Nanobody variants against a UPF0033 domain protein

A phenylalanine on a beta strand sat in the middle of this site, with aspartates nearby and a helix running alongside. The target was a UPF0033 domain-containing protein from Pseudomonadota, and the binder was a nanobody. All structures and effects described here were computed, not measured in the lab.

Target sequence: MSLDSIPCDLFVDISGTDCAVPFSKLNDAIKVLQPGQTLMAVSKKQALQNDIPAFCRQRQLQMVEQGEIDGQFYFLLKLQSE

Starting nanobody: EVQLVESGGGLVQPGRSLTLSCAASGFTISLSYVGWYRQAPGKQRELVAAITLRRTYYADSVKGRFTISRDNAKNSIYLQMNSLRPEDTALYYCAISRIYFPSDFRAIPDPYWGQGTQVTVSS

In the starting model, the nanobody's CDR3 paired backbone to backbone with target Phe11 and Asp13, CDR1 lay against target Val42, and CDR2 reached target Asp4. Every change was in the nanobody, and each mutant was compared with the parent sequence, meaning the best design up to that point.

The first mutant was Arg98→Glu/Phe101→Trp. Arg98 formed a salt bridge with target Asp13 but lay near the positive Lys25, while Phe101 rested on target Leu10 and Val32. Predicted affinity was about the same, so neither change was kept. Glu98 bridged to Lys25 and Trp101 added target Asp9; one salt bridge may simply have replaced another.

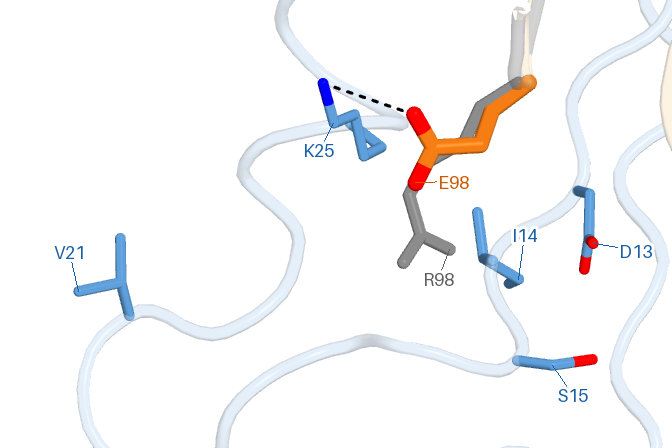
Arg98→Glu, with the old side chain in gray, the new one in orange, and target residues including Asp13 and Lys25 in blue. In every panel, a dashed line is a polar contact in that particular model; the text follows the consensus of the predictions, so the two can differ.

Arg98→Pro/Tyr100→Arg altered the residues paired with the backbone of target Asp13 and Phe11. Predicted affinity decreased sharply, and no reliable pose emerged. Proline lacks a backbone NH and suits strand pairing poorly, though losing the tyrosine ring could also have mattered.

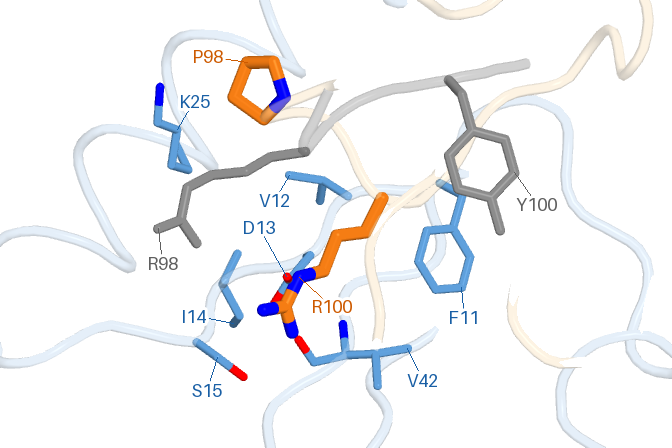
Arg98→Pro/Tyr100→Arg laid onto the parent's pose, beside target Phe11, Asp13 and Lys25.

In Thr52→Val/Asp110→Trp, the original threonine only grazed target Asp4 and the aspartate had no consistent partner. This mutant was predicted to bind far worse. It could not be placed with confidence, which the sparse original contacts did not explain.

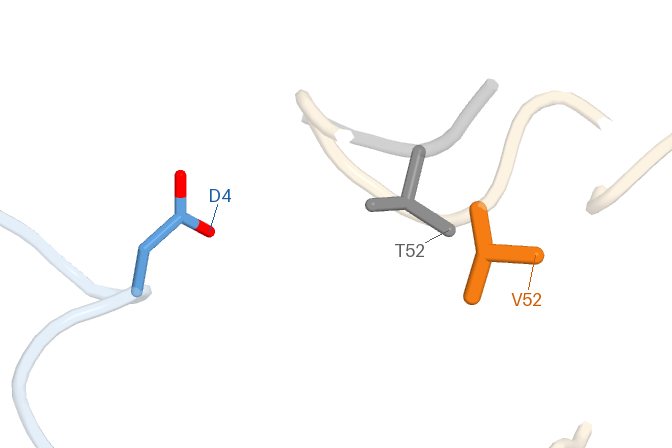
Thr52→Val next to target Asp4.

Pro102→Thr/Pro109→Ile replaced CDR3 prolines lying on target Leu10 and Val32, respectively. Predicted affinity increased, and both changes entered the parent sequence. Thr102 paired its backbone with target Asp9 and also hydrogen-bonded to the main chain of Cys8 and Asp9, while Ile109 stayed on Val32. Longer strand pairing may have helped, but neither change was tested alone.

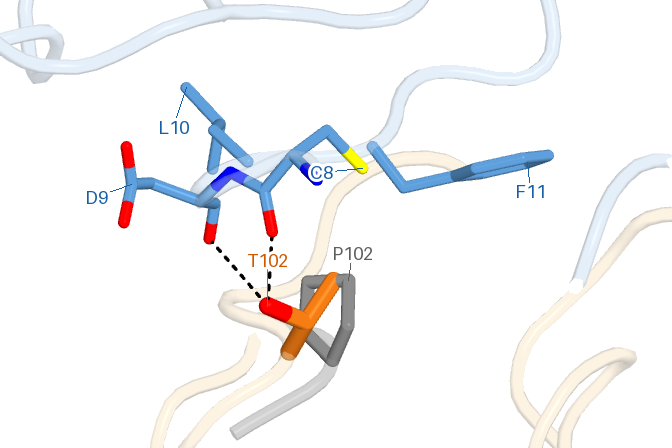
Pro102→Thr beside target Cys8, Asp9, Leu10 and Phe11.

Next came Arg54→Met/Asp110→Trp. Arg54 donated hydrogen bonds to the backbone of target Asp4 and Ile6, and Asp110 now sat near the similarly charged target Asp28. Predicted affinity was much lower, with no dependable pose. Methionine cannot make those bonds, but Trp110 was also suspect, having appeared in both this mutant and the one with Val52.

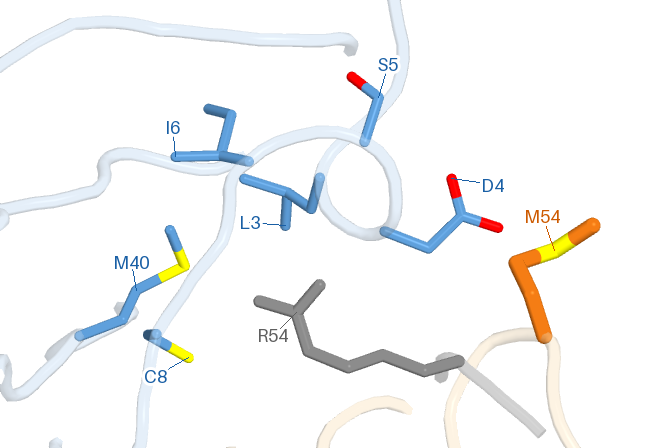
Arg54→Met superimposed on the parent's pose, near target Leu3, Asp4 and Ile6.

Ile99→Phe/Thr102→Val changed an isoleucine nestled among target Leu10, Val12, Asp28 and Ala29, and the threonine bonded to Cys8 and Asp9. The pair was predicted to bind worse. Phe99 left Leu10 and met target Lys25, while Val102 kept the backbone pairing without the side-chain hydrogen bonds. Nanobody Arg98 lost its salt bridge, although Asp110 gained one to Lys25. The ring may have fitted poorly between strand and helix.

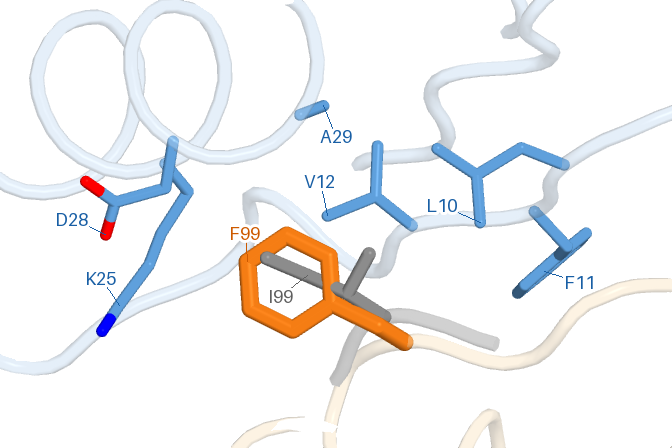
Ile99→Phe among target Leu10, Val12, Lys25, Asp28 and Ala29.

With Leu31→Phe/Tyr100→Gly, the outgoing leucine touched target Asp13, Val42 and Gln72, and the tyrosine lay on target Phe11. A large decrease in predicted affinity followed, and the binding geometry became uncertain. Glycine removes the ring and loosens the backbone, a plausible cause, though added bulk at position 31 may have contributed.

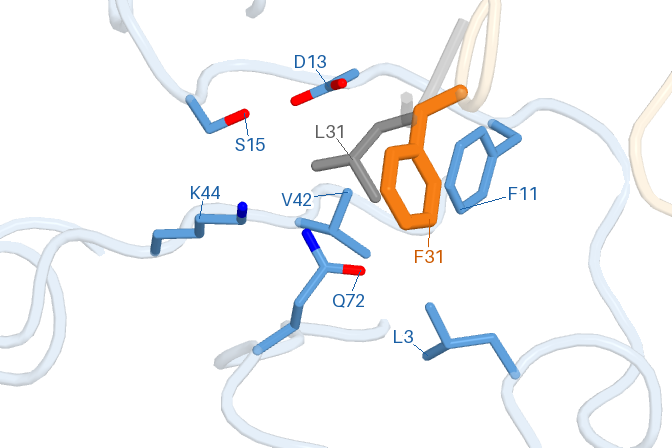
Leu31→Phe near target Phe11, Asp13, Val42 and Gln72.

Ser30→Ile/Leu31→Ile involved a CDR1 serine hydrogen-bonded to target Lys44 and the same leucine beside Val42. Predicted affinity was lower. Ile30 only brushed Lys44, and Ile31 traded target Gln72 for Phe11. Nanobody Leu53 also came off Phe11, and Arg98 lost a hydrogen bond to the Asp13 backbone, suggesting that the beta-branched pair disturbed its neighbors.

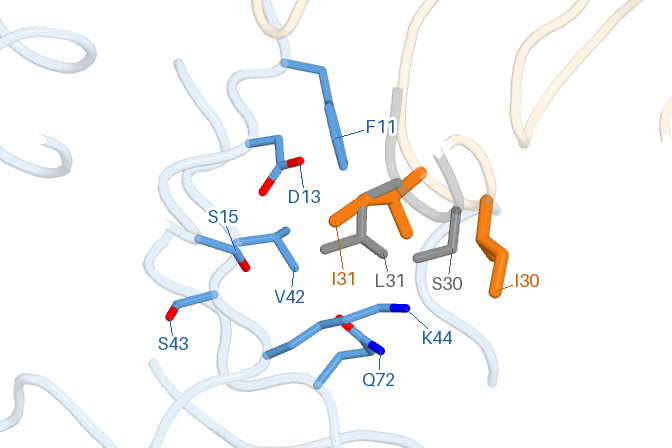
Ser30→Ile/Leu31→Ile with target Phe11, Asp13, Val42 and Lys44.

Arg98→Met/Tyr100→Leu replaced the arginine bonded to target Asp13 and Ser15 and the ring covering Phe11. The mutant was predicted to bind much worse. Both backbone pairings survived, but Met98 merely leaned on target Thr17 and Lys25, and the Leu100 side chain missed Phe11. Strand pairing apparently needed side-chain support, and new CDR1 contacts did not make up for it.

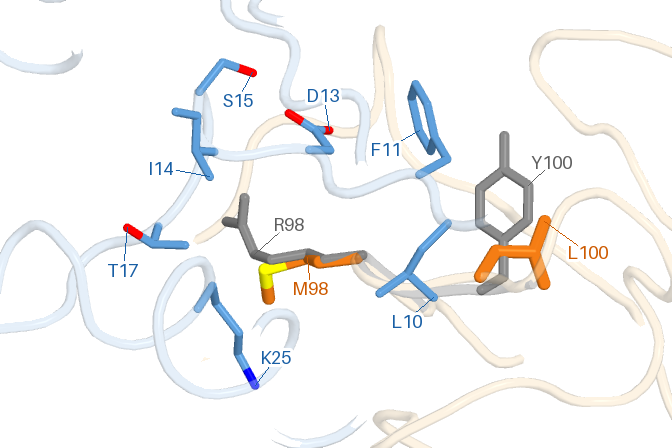
Arg98→Met/Tyr100→Leu with target Phe11, Asp13, Thr17 and Lys25.

Arg98→Asp/Ile99→Leu reversed the charge facing target Asp13 and Lys25 and reshaped the side chain against Leu10 and Val12. Predicted affinity hardly moved, and the parent sequence stayed. Asp98 formed a salt bridge with Lys25, and Leu99 kept the isoleucine's partners. As with glutamate, an acid at position 98 seemed to find compensation in the lysine.

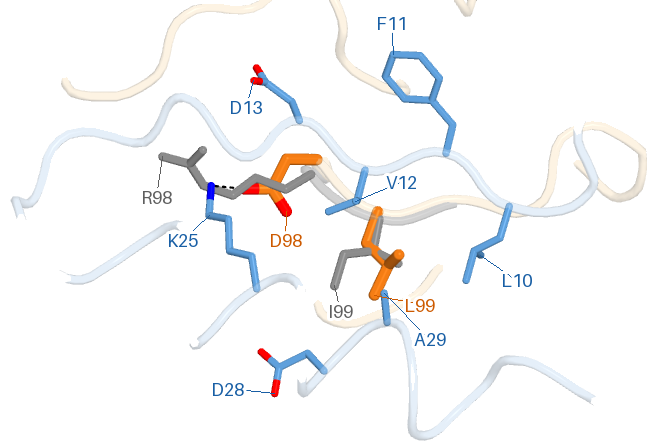
Arg98→Asp/Ile99→Leu near target Leu10, Val12, Asp13 and Lys25.

In Phe27→Gln/Ile99→Leu, the phenylalanine had no lasting target contact, while the isoleucine touched target Leu10, Val12, Asp28 and Ala29. Predicted affinity was higher, and both changes were carried forward. Leu99 had the same neighbors and Gln27 made no stable contact, so the contacts did not explain the gain. A subtly better leucine fit and an indirect effect on CDR1 were both possible.

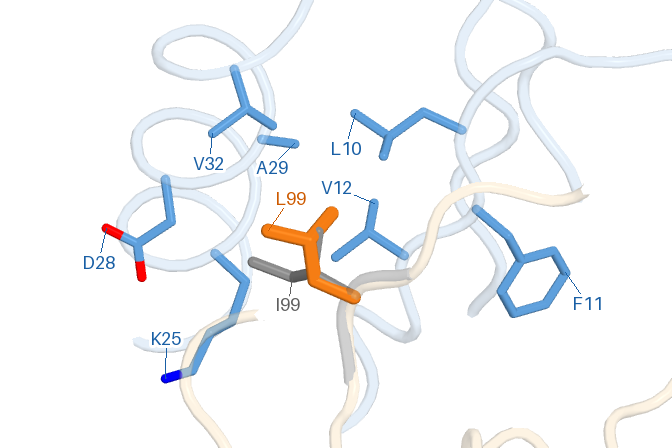
Ile99→Leu surrounded by target Leu10, Val12, Asp28 and Ala29.

Leu31→Phe/Arg98→Tyr put rings in place of a leucine now touching target Phe11, Asp13 and Val42, and an arginine bonded to the backbone of Asp13 and Ser15. Predicted affinity decreased. Phe31 spread onto target Ser43, Lys44 and Gln72, while Tyr98 kept the strand pairing but exchanged arginine's side-chain bonds for one to target Asp28. The broader contact may not have paid for the lost bonds or the extra bulk.

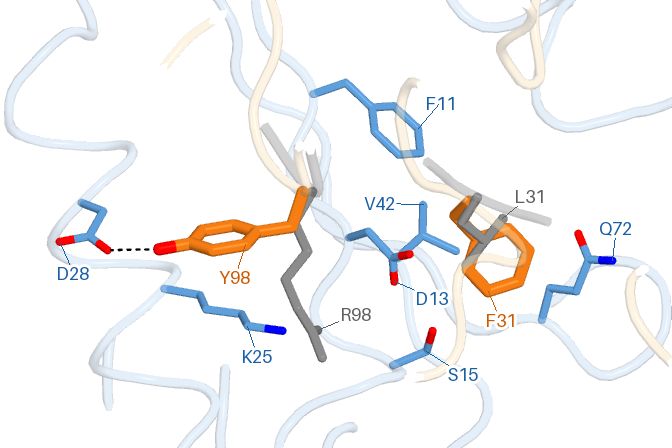
Leu31→Phe/Arg98→Tyr with target Phe11, Asp13, Asp28 and Val42.

Leu99→Lys/Tyr100→Met changed the leucine between target Val12 and Ala29 and the tyrosine on Phe11. Predicted affinity was far lower, and no trustworthy complex was obtained. Burying a charge in that largely nonpolar groove was probably costly, and the aromatic ring was gone too.

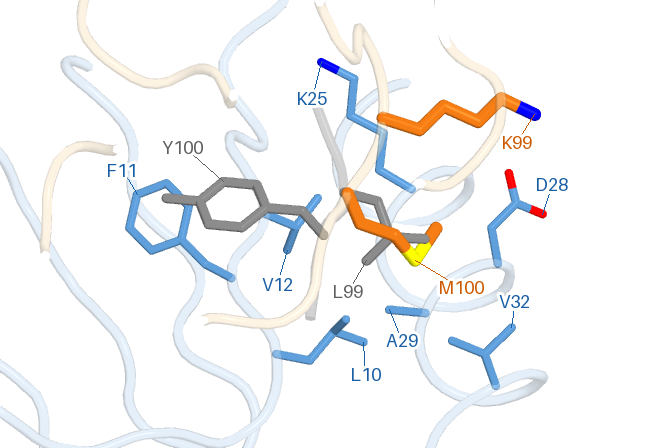
Leu99→Lys/Tyr100→Met beside target Leu10, Phe11, Val12 and Ala29.

Tyr100→Phe/Thr102→Pro altered the ring on target Phe11 and the threonine bonded to Cys8 and Asp9. Predicted affinity was essentially unchanged, so the parent sequence was retained. Phe100 preserved the tyrosine's contacts, suggesting the hydroxyl was dispensable. Pro102 gave up the hydrogen bonds and settled on target Leu10 and Phe11, and nanobody Arg54 lost its bonds to the target backbone. This cautioned against crediting the earlier gain to Thr102 alone.

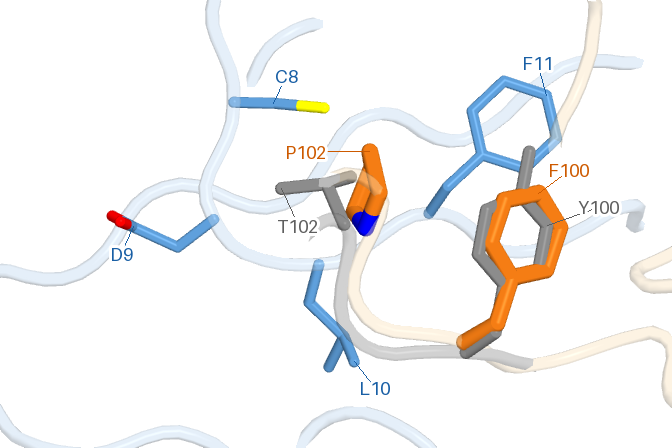
Tyr100→Phe/Thr102→Pro along target Cys8, Asp9, Leu10 and Phe11.

Both original residues in Leu53→Tyr/Tyr100→Ile rested on target Phe11. This combination was predicted to bind worse. Both replacements still reached Phe11, and Tyr53 added target Leu3 and Asp4, but nanobody Leu31 and Arg98 lost their packing against Val42 and Asp13, respectively. Redistributing bulk around Phe11 may have shifted the adjacent loops.

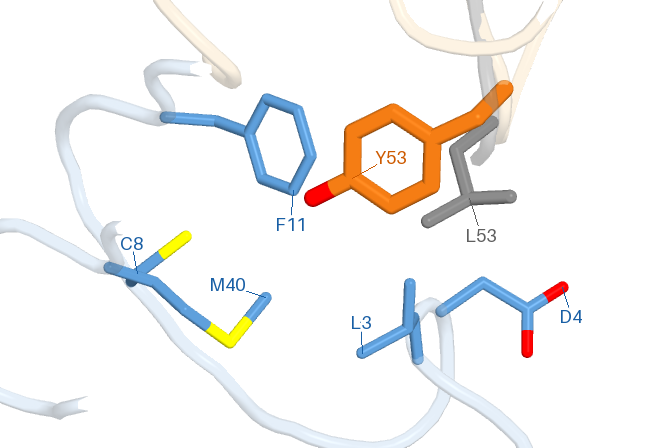
Leu53→Tyr near target Leu3, Asp4, Phe11 and Met40.

Phe101→Trp/Thr102→Arg enlarged the ring on target Leu10 and Val32 and replaced the threonine at Cys8 and Asp9. The mutant was predicted to bind better and became the parent sequence. Trp101 added target Asp9 and Gln37. Arg102 kept the backbone pairing with Asp9, lay against Phe11, formed a salt bridge with target Asp4 and hydrogen-bonded to the backbone of Asp4 and Ile6. Arginine's reach and charge likely suited this acidic corner, although the larger ring may have shared the credit.

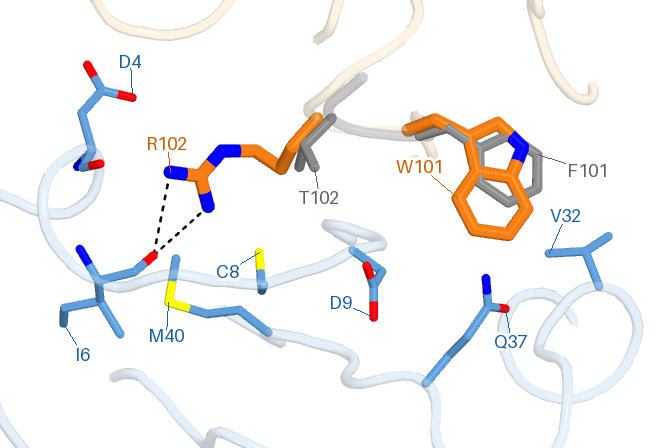
Phe101→Trp/Thr102→Arg with target Asp4, Ile6, Asp9, Val32 and Gln37.

That mutant was the best overall and was predicted to bind far better than the starting nanobody. It carried Phe27→Gln/Ile99→Leu/Phe101→Trp/Pro102→Arg/Pro109→Ile.

Final sequence: EVQLVESGGGLVQPGRSLTLSCAASGQTISLSYVGWYRQAPGKQRELVAAITLRRTYYADSVKGRFTISRDNAKNSIYLQMNSLRPEDTALYYCAISRLYWRSDFRAIIDPYWGQGTQVTVSS

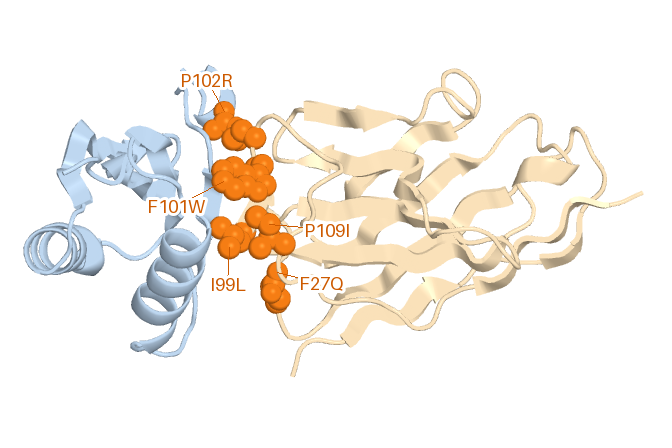
The whole final complex, with the target in pale blue, the nanobody in pale orange and side chains that differ from the start as orange spheres.

Taken together, the predictions favored a CDR3 whose residues 98, 100 and 102 paired with the backbone of target Asp13, Phe11 and Asp9. Because changes came in pairs, the side-chain preferences remained inferences. Nanobody position 98 did best with a charge, either arginine for Asp13 or an acid for Lys25. Position 99 suited leucine or isoleucine in the groove between strand and helix, and position 100 suited tyrosine or phenylalanine on Phe11. The top model added a large aromatic at 101 over Leu10 and Val32, arginine at 102 reaching Asp4, and isoleucine at 109 beside Val32. Nanobody Leu31 and Leu53 flanked Phe11, while Arg54 and Arg55 engaged Asp4.

The predictions disfavored mutants with a nonaromatic residue at 100, lysine or phenylalanine at 99, an uncharged residue at 98, a replacement for Leu31, or tryptophan at 110. Extra contacts from a bulkier side chain did not by themselves mean higher predicted affinity.